# Fitting a minibinder to an archaeal glutaredoxin

The starting design was a 93-residue minibinder that laid two helices against a glutaredoxin from a Candidatus Helarchaeota archaeon. All structures and binding outcomes here were computed, and none was checked by experiment.

Target sequence: MEPKTVSGNIQKHDVMLYTISTCIWCVRLKNKLKNRDIQYKYIDIDLIPHKEKERIKRQLREVKSRLAFPMMFVDDSFIPNMETDQKIEELVRDGNDV

Starting binder: SKKIEDKVLSKFQAFFDKILSKVKDDKIIAELREIILKLNEVLLKKASLAKEFEKILDKFEAKAKKIDYKDPEEALKLLKDLYKEIKKAAKAN

The predicted pose of the binder on its target:
Amino acid sequence: MEPKTVSGNIQKHDVMLYTISTCIWCVRLKNKLKNRDIQYKYIDIDLIPHKEKERIKRQLREVKSRLAFPMMFVDDSFIPNMETDQKIEELVRDGNDV
Amino acid sequence: SKKIEDKVLSKFQAFFDKILSKVKDDKIIAELREIILKLNEVLLKKASLAKEFEKILDKFEAKAKKIDYKDPEEALKLLKDLYKEIKKAAKAN
């Protein structure tokens, strides 16, 4: 399953989201990234085939035993929800360096 | 104020989850998801109206208790009507 890409000028790091399409917290995180012009990829796990959804959930449980969405990864490293705002500021700072 | 806004948004999320859990028709579930997405966009854009939105939600929570979920179209109408009232409140402010 190929993730969807939301274009942005800040591209120094790979930003990947696992989300639920109807989850308001997921919509809020996507908006924060888009408003800061950060390119990111995402999969809405509720909209993909059941077999792929269960495979992705198994992979995510290796990172965190109790799944809570959204889940954000930067360069394949999991960013806990408490740290996402700080990480976004870091991505903007890094992206604006000449 | 942000704590109040997040509390109200969480209350909406719990309501949406409850409605979705009671419907088994895949086509109606897909339509409900589309309405919920539209609702969430308005709720986030106008989060400062959280107290007004909560009053509307309380009314619709009461209406939801009277729905016969064997007819899933009733759930769809409920959320369409909720969307209309949320949009109206958002536009008036």
């Amino acid at each position: 399953m190929e993730p969807k890409t939301v274009s942005g000028n800040i591209q120094k790091h790979d930003v990947m989201l696992y989300t639920i399409s109807t989850c308001i917290w997921c919509v809020r995180l996507k908006n924060k990234l888009k408003n800061r012009d950060i390119q990111y990829k995402y999969i809405d796990i509720d909209l993909i085939p059941h077999k792929e959804k269960e495979r992705i959930k198994r992979q995510l449980r290796e990172v965190k035993s109790r799944l809570a969405f959204p889940m954000m990864f930067v360069d394949d490293s999991f960013i806990p929800n408490m740290e996402t705002d700080q990480k976004i500021e870091e991505l903007v700072r890094d992206g604006n360096d000449v | 104020s942000k704590k109040i806004e997040d509390k109200v948004l969480s209350k909406f999320q719990a309501f949406f989850d409850k409605i979705l859990s009671k419907v088994k028709d895949d086509k109606i579930i897909a339509e409900l998801r589309e309405i919920i997405l539209k609702l969430n966009e308005v709720l986030l854009k106008k989060a400062s109206l959280a107290k007004e939105f909560e009053k509307i939600l309380d009314k619709f929570e009461a209406k939801a208790k009277k729905i016969d979920y064997k007819d899933p179209e009733e759930a769809l109408k409920l959320l369409k009507d909720l969307y209309k009232e949320i949009k109206k409140a958002a536009k008036a402010n």

On binder helix 1, Asp6 paired with target Arg28 and touched target Trp25, Leu9 leaned on target Ile24 and Trp25, and Gln13 hydrogen-bonded to the backbone of target Ile24. On helix 2, Arg33 formed a salt bridge with target Asp46 and lay against target Thr22 and Leu47. Binder Ile36 and Asn40 also met target Thr22, the asparagine through a hydrogen bond to its backbone. Binder Asn40, Leu43 and Leu44 gathered around target Ile24, with Leu44 reaching on to target Val27 and Arg28.

Each mutant was built from, and compared with, the best design up to that point, called the parent sequence.

## The face around target Ile24 and Trp25

The predicted outcome of L9F with E41Q was a large gain in binding. Binder Phe9 kept the contact with target Ile24 but left target Trp25, which now met binder Ser10 and Gln13 and lost Asp6. Binder Glu41 had made no lasting contact, whereas Gln41 rested on target Val27 and hydrogen-bonded to target Asn31. A broader hydrophobic surface and a neutral amide could each have helped, but their shares could not be separated. This mutant became the parent sequence.

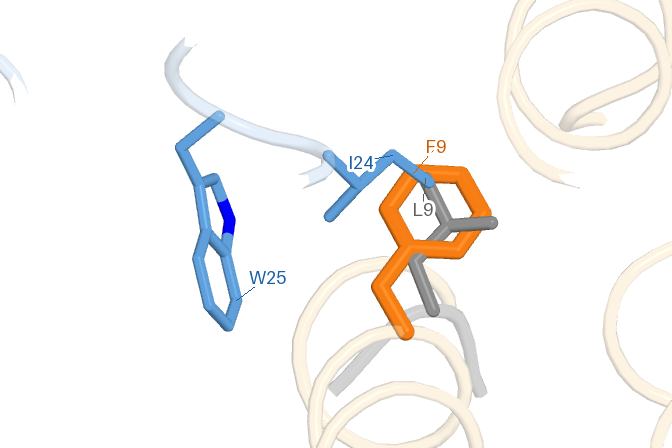
L9F beside target Ile24 and Trp25, with the old side chain in gray, the new one in orange and target residues in blue. Each close-up shows one of several predicted models, with close polar atoms joined by dashes; the discussion ignores those that don't recur across predictions.

Per the model, Q13W with L44F probably lowered affinity sharply. The mutant could not be placed reliably on the target, so there were no new contacts to inspect. Binder Gln13 and Leu44 had both touched target Ile24, and larger rings may have crowded it or cost the glutamine's hydrogen bond. The parent sequence stayed.

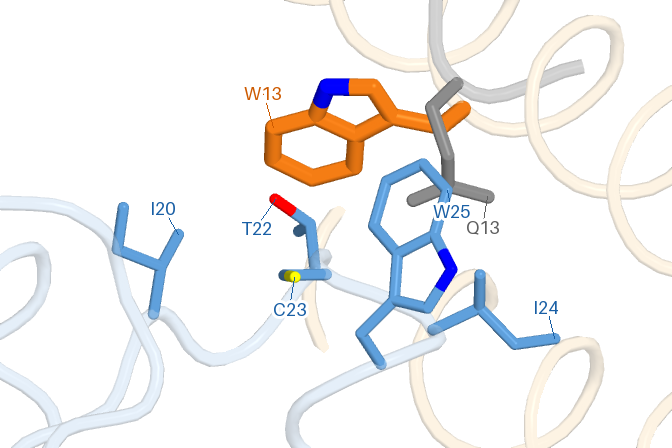
Q13W with target Ile20, Thr22, Cys23, Ile24 and Trp25.

The S10A and K70S mutant was predicted to leave the binder about as able to bind as before. Binder Ala10 touched target Trp25 just as serine had, suggesting that the hydroxyl was dispensable. Binder position 70 lay in a loop and engaged the target with neither side chain. Neither mutation was kept.

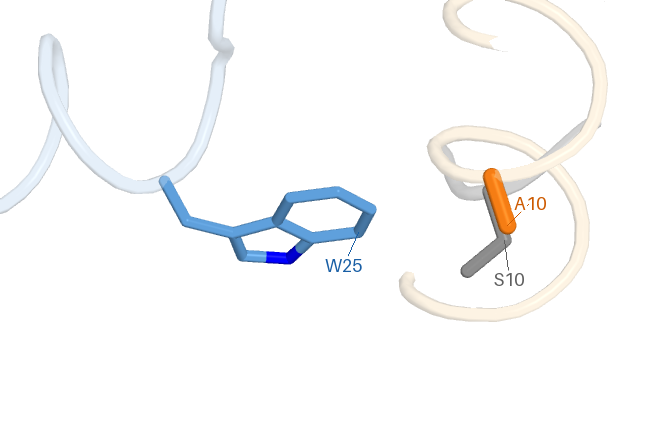
S10A next to target Trp25.

## Helix 2 and the backbone near target Thr22

The model suggested that L37S with Q41K hardly affected recognition of the target. Binder Leu37 had only grazed target Ser21 and Val27, and serine still brushed Ser21. Binder Lys41 lost the hydrogen bond to target Asn31 and kept only a faint contact with Val27, while binder Arg33 slipped off target Leu47. That hydrogen bond therefore seemed less than essential. The parent sequence was unchanged.

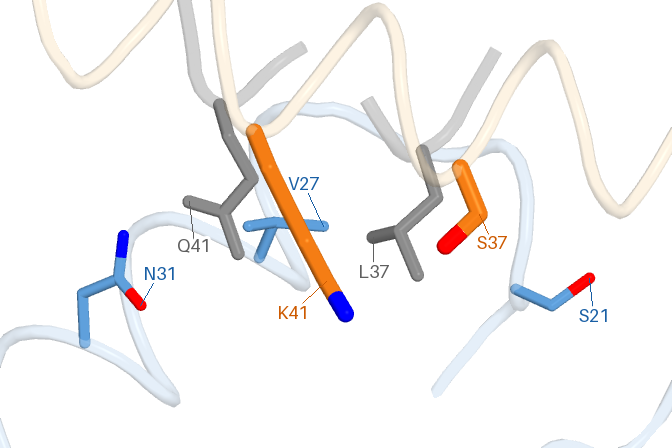
Q41K and L37S with target Ser21, Val27 and Asn31.

Applied to this binder, L20N with R33H was predicted to be highly detrimental to binding. Binder His33 still touched target Thr22, but lost target Leu47 and the salt bridge to Asp46. Histidine is shorter than arginine and mostly uncharged, which could explain both losses. Binder Asn20 also gave up leucine's light touch on target Thr22. The pair was dropped.

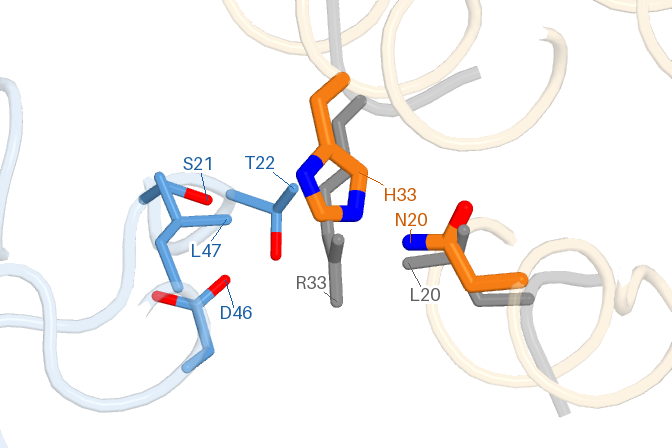
R33H and L20N with target Ser21, Thr22, Asp46 and Leu47.

With Q13V and L43Q, computed binding came out far weaker than for the parent sequence. Binder Val13 retained contact with target Trp25 but left Ile24, since valine has no side-chain group to hydrogen-bond with that backbone. Binder Gln43 still met target Ile24, though it offered a polar side chain to a greasy one. New contacts from binder Asp6 and Phe9 to target Trp25 evidently did not compensate, and both mutations were discarded.

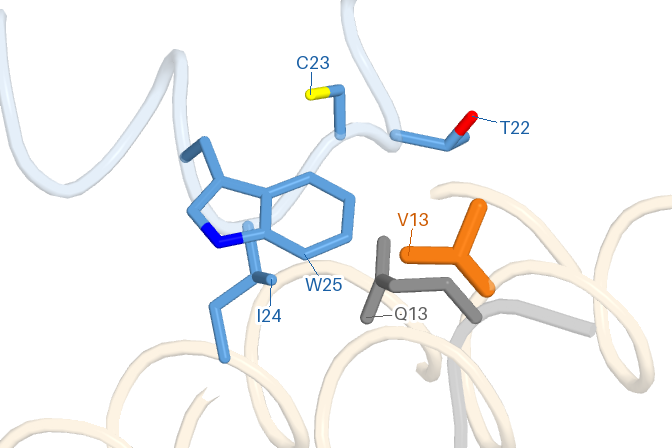
Q13V with target Thr22, Cys23, Ile24 and Trp25.

The modelled outcome of Q13Y with N40H was a large loss of binding. No trustworthy bound arrangement emerged. Binder Gln13 and Asn40 had hydrogen-bonded to the backbone of target Ile24 and Thr22, respectively, and rigid rings may not have fitted so close to the main chain. The parent sequence was retained.

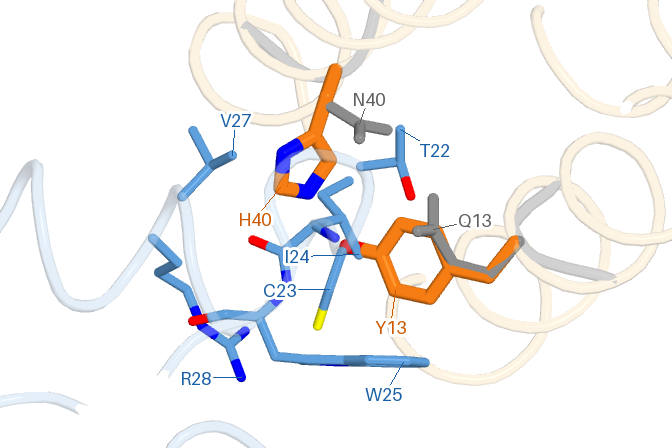
Q13Y and N40H, overlaid on the parent's pose, with target Thr22 to Trp25, Val27 and Arg28.

Per the model, R33L with L37Y probably cut affinity steeply. Binder Leu33 could form no salt bridge with target Asp46 and merely skimmed target Ser21, Thr22 and Leu47. Binder Tyr37 made firmer contact with target Val27 than leucine had, while binder Ser10 lost target Trp25. The missing charge pair was a plausible cause, although tyrosine's bulk may have contributed. Neither change was carried forward.

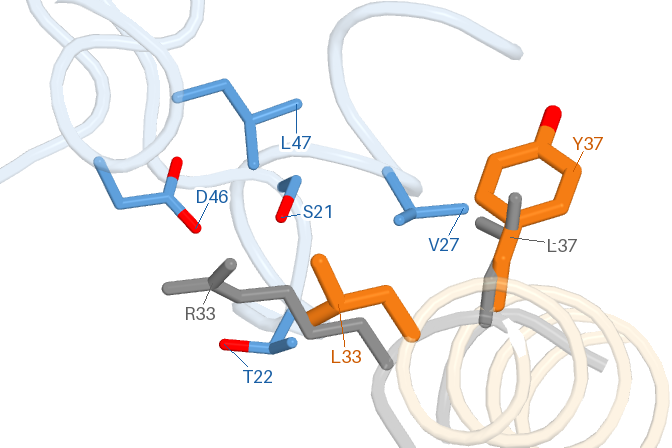
R33L and L37Y with target Ser21, Thr22, Val27, Asp46 and Leu47.

The Q13Y and R33S mutant was expected to be much less able to bind, and was rejected. The model found no convincing way to seat it. Having replaced both the glutamine that bonded to target Ile24 and the arginine that paired with target Asp46, it could not show which mattered more.

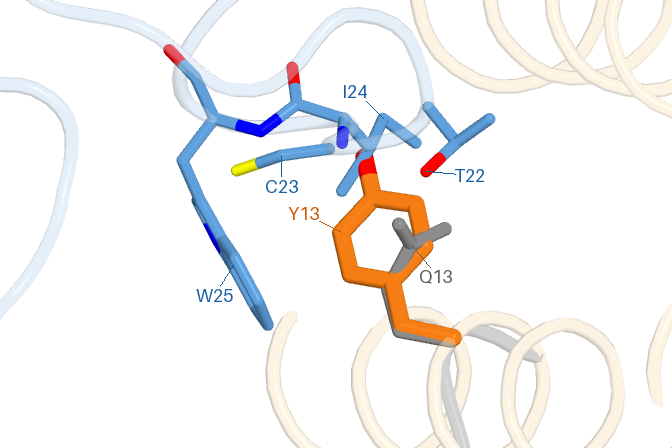
Q13Y, overlaid on the parent's pose, with target Thr22, Cys23, Ile24 and Trp25.

## The stretch from target Ser21 to Asn31

The model suggested that L37I with N40A enhanced recognition of the target. Binder Ile37 settled against target Ser21. Binder Ala40 gave up asparagine's hydrogen bond to the target Thr22 backbone, but touched target Ile24 and Val27. Binder Gln13 now bonded to that Thr22 backbone and also met target Cys23. Binder Phe16 gained contact with target Ile24 as Leu43 drew back from it. The small alanine may have let the surfaces nest more closely while glutamine took over the polar job, though neither mutation was tested alone. This became the new parent sequence.

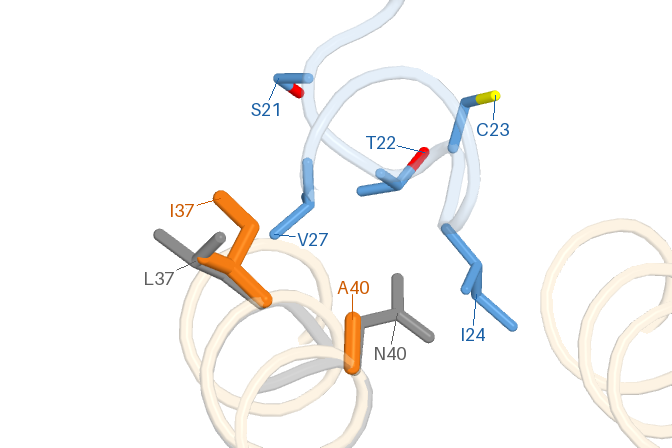
N40A and L37I with target Ser21, Thr22, Cys23, Ile24 and Val27.

Applied to the new parent, Q41Y with L43A was predicted to be detrimental to binding. Binder Tyr41 lay against target Asn31 without the hydrogen bond or the Val27 contact, and Ala43 lost leucine's slight touch on target Ile24. Binder Ala40 also left target Ile24, and target Trp25 traded binder Gln13 for Asp6 and Phe9. Since lysine at 41 had been tolerated earlier, a shift in packing seemed likelier to blame than the missing bond alone. The mutant was set aside.

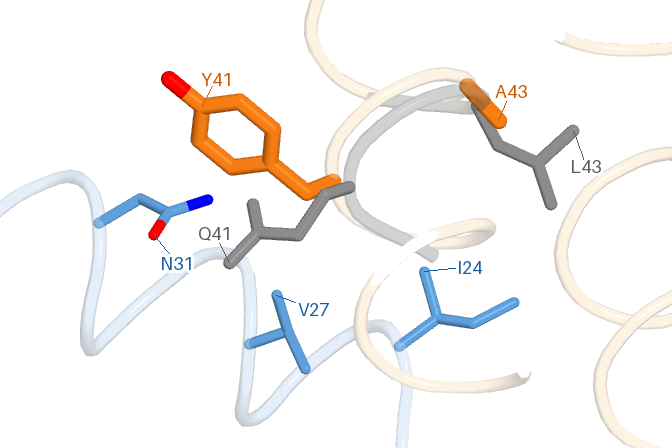
Q41Y and L43A with target Ile24, Val27 and Asn31.

## Charge pairs and hydrophobic flanks

With F12W and R33E, predicted binding came out much weaker than for the parent sequence. Binder Trp12 only brushed target Ile24, as phenylalanine had. Binder Glu33 kept target Thr22, lost Leu47 and put a negative charge near Asp46, presumably turning attraction into repulsion. Both mutations were dropped.

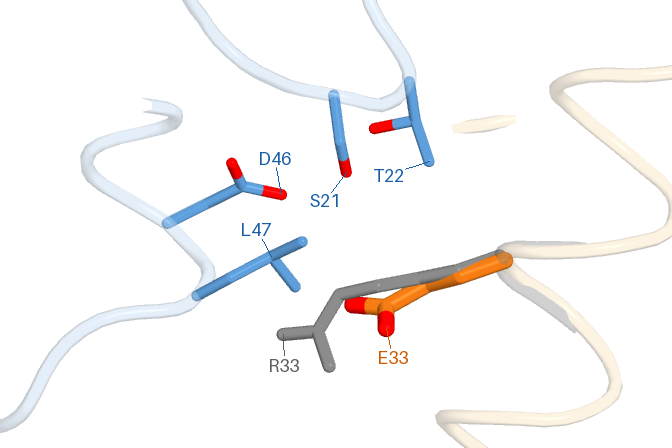
R33E with target Ser21, Thr22, Asp46 and Leu47.

The computed outcome of F12L with L44I was no real change in binding. Binder Leu12 stayed at the fringe of target Ile24, and Ile44 reproduced leucine's contacts with target Ile24, Val27 and Arg28. Binder Phe9 picked up target Trp25, while the salt bridge from binder Asp6 to target Arg28 disappeared, so that bridge looked expendable. The parent sequence stood.

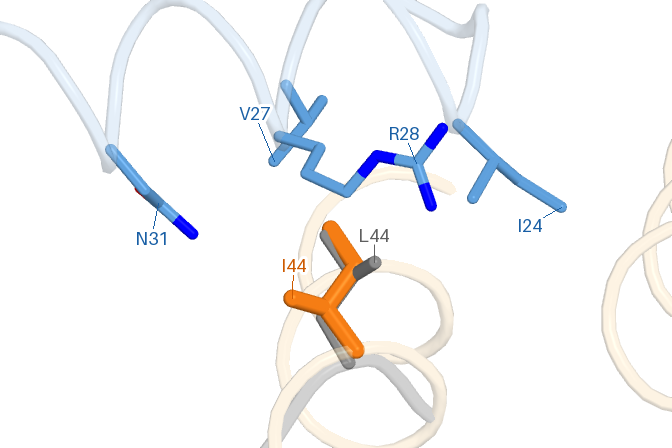
L44I with target Ile24, Val27, Arg28 and Asn31.

Per the model, L20K with I36V probably lowered affinity greatly. Binder Leu20 had by now been resting on target Thr22, and lysine replaced that contact with a hydrogen bond. Binder Val36 still touched target Thr22, but binder Arg33, though unmutated, lost its salt bridge to target Asp46. The hydrophobic side chains around the threonine may have helped hold the arginine in position. The pair was not kept.

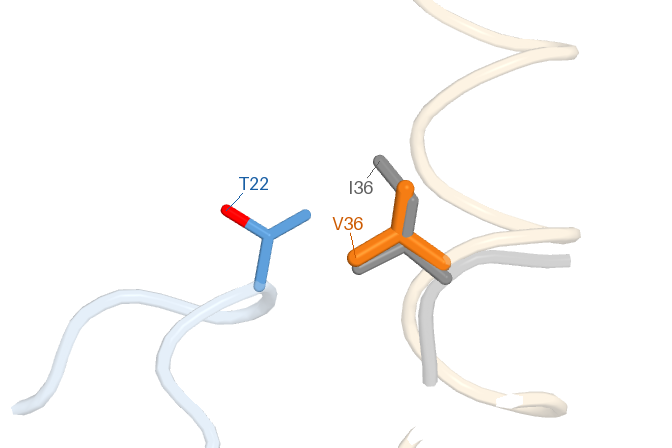
I36V next to target Thr22.

The S10V and R33L mutant was predicted to be less able to bind. Binder Val10 kept the contact with target Trp25, and Phe9 joined it there. Binder Leu33 held target Thr22 but lost Leu47 and Asp46, and binder Asp6 parted from target Arg28. The drop was milder than with the earlier R33L mutant, but both the accompanying mutation and the parent differed. This one was also discarded.

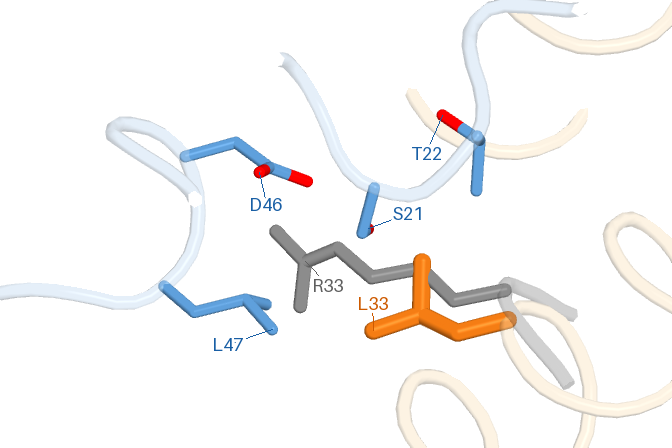
R33L with target Ser21, Thr22, Asp46 and Leu47.

The model suggested that F16G with L44M severely hindered recognition of the target. Binder Met44 preserved leucine's contacts, whereas Gly16 lost target Ile24. Target Thr22 also lost binder Leu20 and gained Ile37. Glycine was the likelier culprit, since it removes a large hydrophobic surface and tends to destabilize helices. The parent sequence was left as it was.

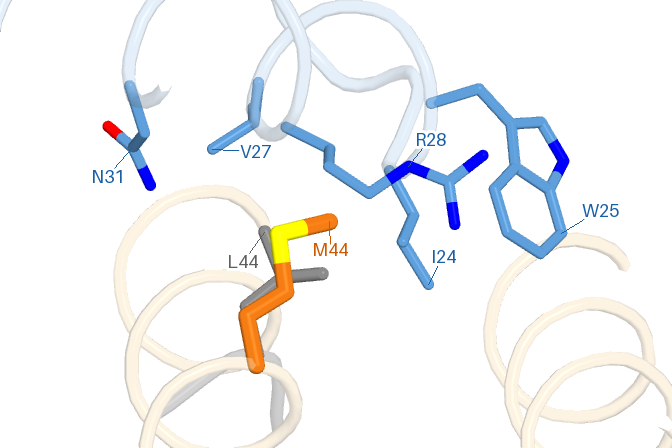
L44M with target Ile24, Trp25, Val27, Arg28 and Asn31.

Applied to the parent sequence, F9W with I36T was predicted to be very harmful to binding. The model gave no dependable complex, leaving the cause uncertain. Binder Trp9 may have been too large beside target Ile24, or Thr36 too small and polar beside target Thr22. Neither mutation was adopted.

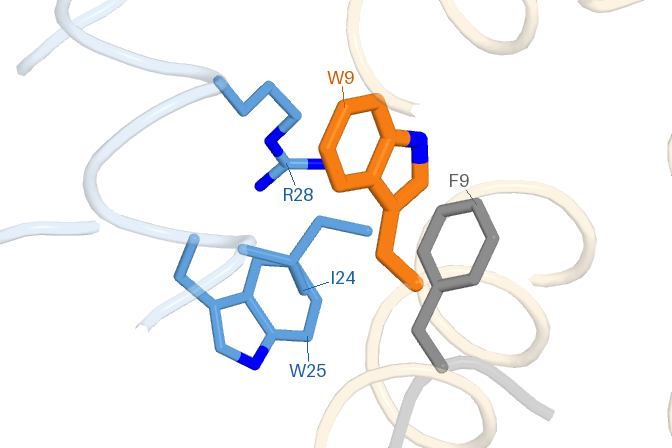
F9W with target Ile24, Trp25 and Arg28.

## The interface as a whole

The best design carried L9F, L37I, N40A and E41Q. Its interface was modelled with confidence, and it was predicted to bind far better than the starting design.

Final binder: SKKIEDKVFSKFQAFFDKILSKVKDDKIIAELREIIIKLAQVLLKKASLAKEFEKILDKFEAKAKKIDYKDPEEALKLLKDLYKEIKKAAKAN

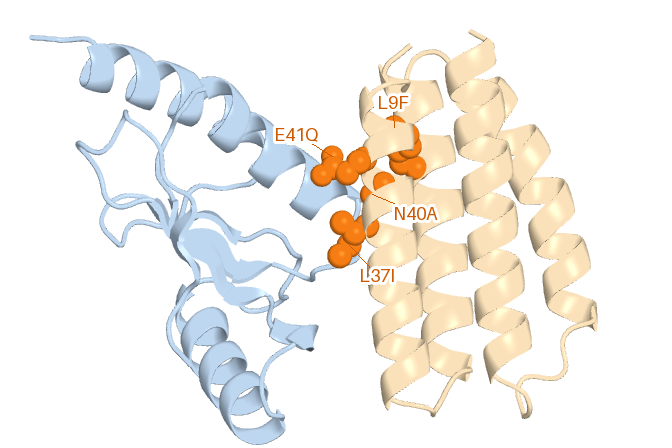
The final complex, with the target in pale blue, the binder in pale orange and side chains that differ from the start as orange spheres.

Because mutations came in pairs, the preferences at single positions remained inferences. The predictions favored a hydrophobic cradle for target Ile24, built from binder Phe9, Phe16, a small Ala40 and an aliphatic residue at 44, where leucine and isoleucine appeared interchangeable. They also favored nonpolar Leu20, Ile36 and Ile37 against the target's Ser21–Thr22 loop.

The polar side chains most consistently favored were binder Gln13, bonding to the backbone of target Thr22 and Ile24, and binder Arg33, pairing with target Asp46. Every mutant that replaced either was predicted to bind worse. Binder Gln41 suited target Val27 and Asn31, though its hydrogen bond seemed optional, as did the salt bridge from binder Asp6. Binder position 10 accepted serine or alanine, and position 12 phenylalanine or leucine.

The predictions argued against an acidic or uncharged residue at binder position 33, rings or valine at 13, and glycine at 16. More tentatively, they disfavored polar residues at 20, trimming Ile36, replacing Leu43, and crowding target Ile24 with larger rings at binder positions 9, 40 or 44.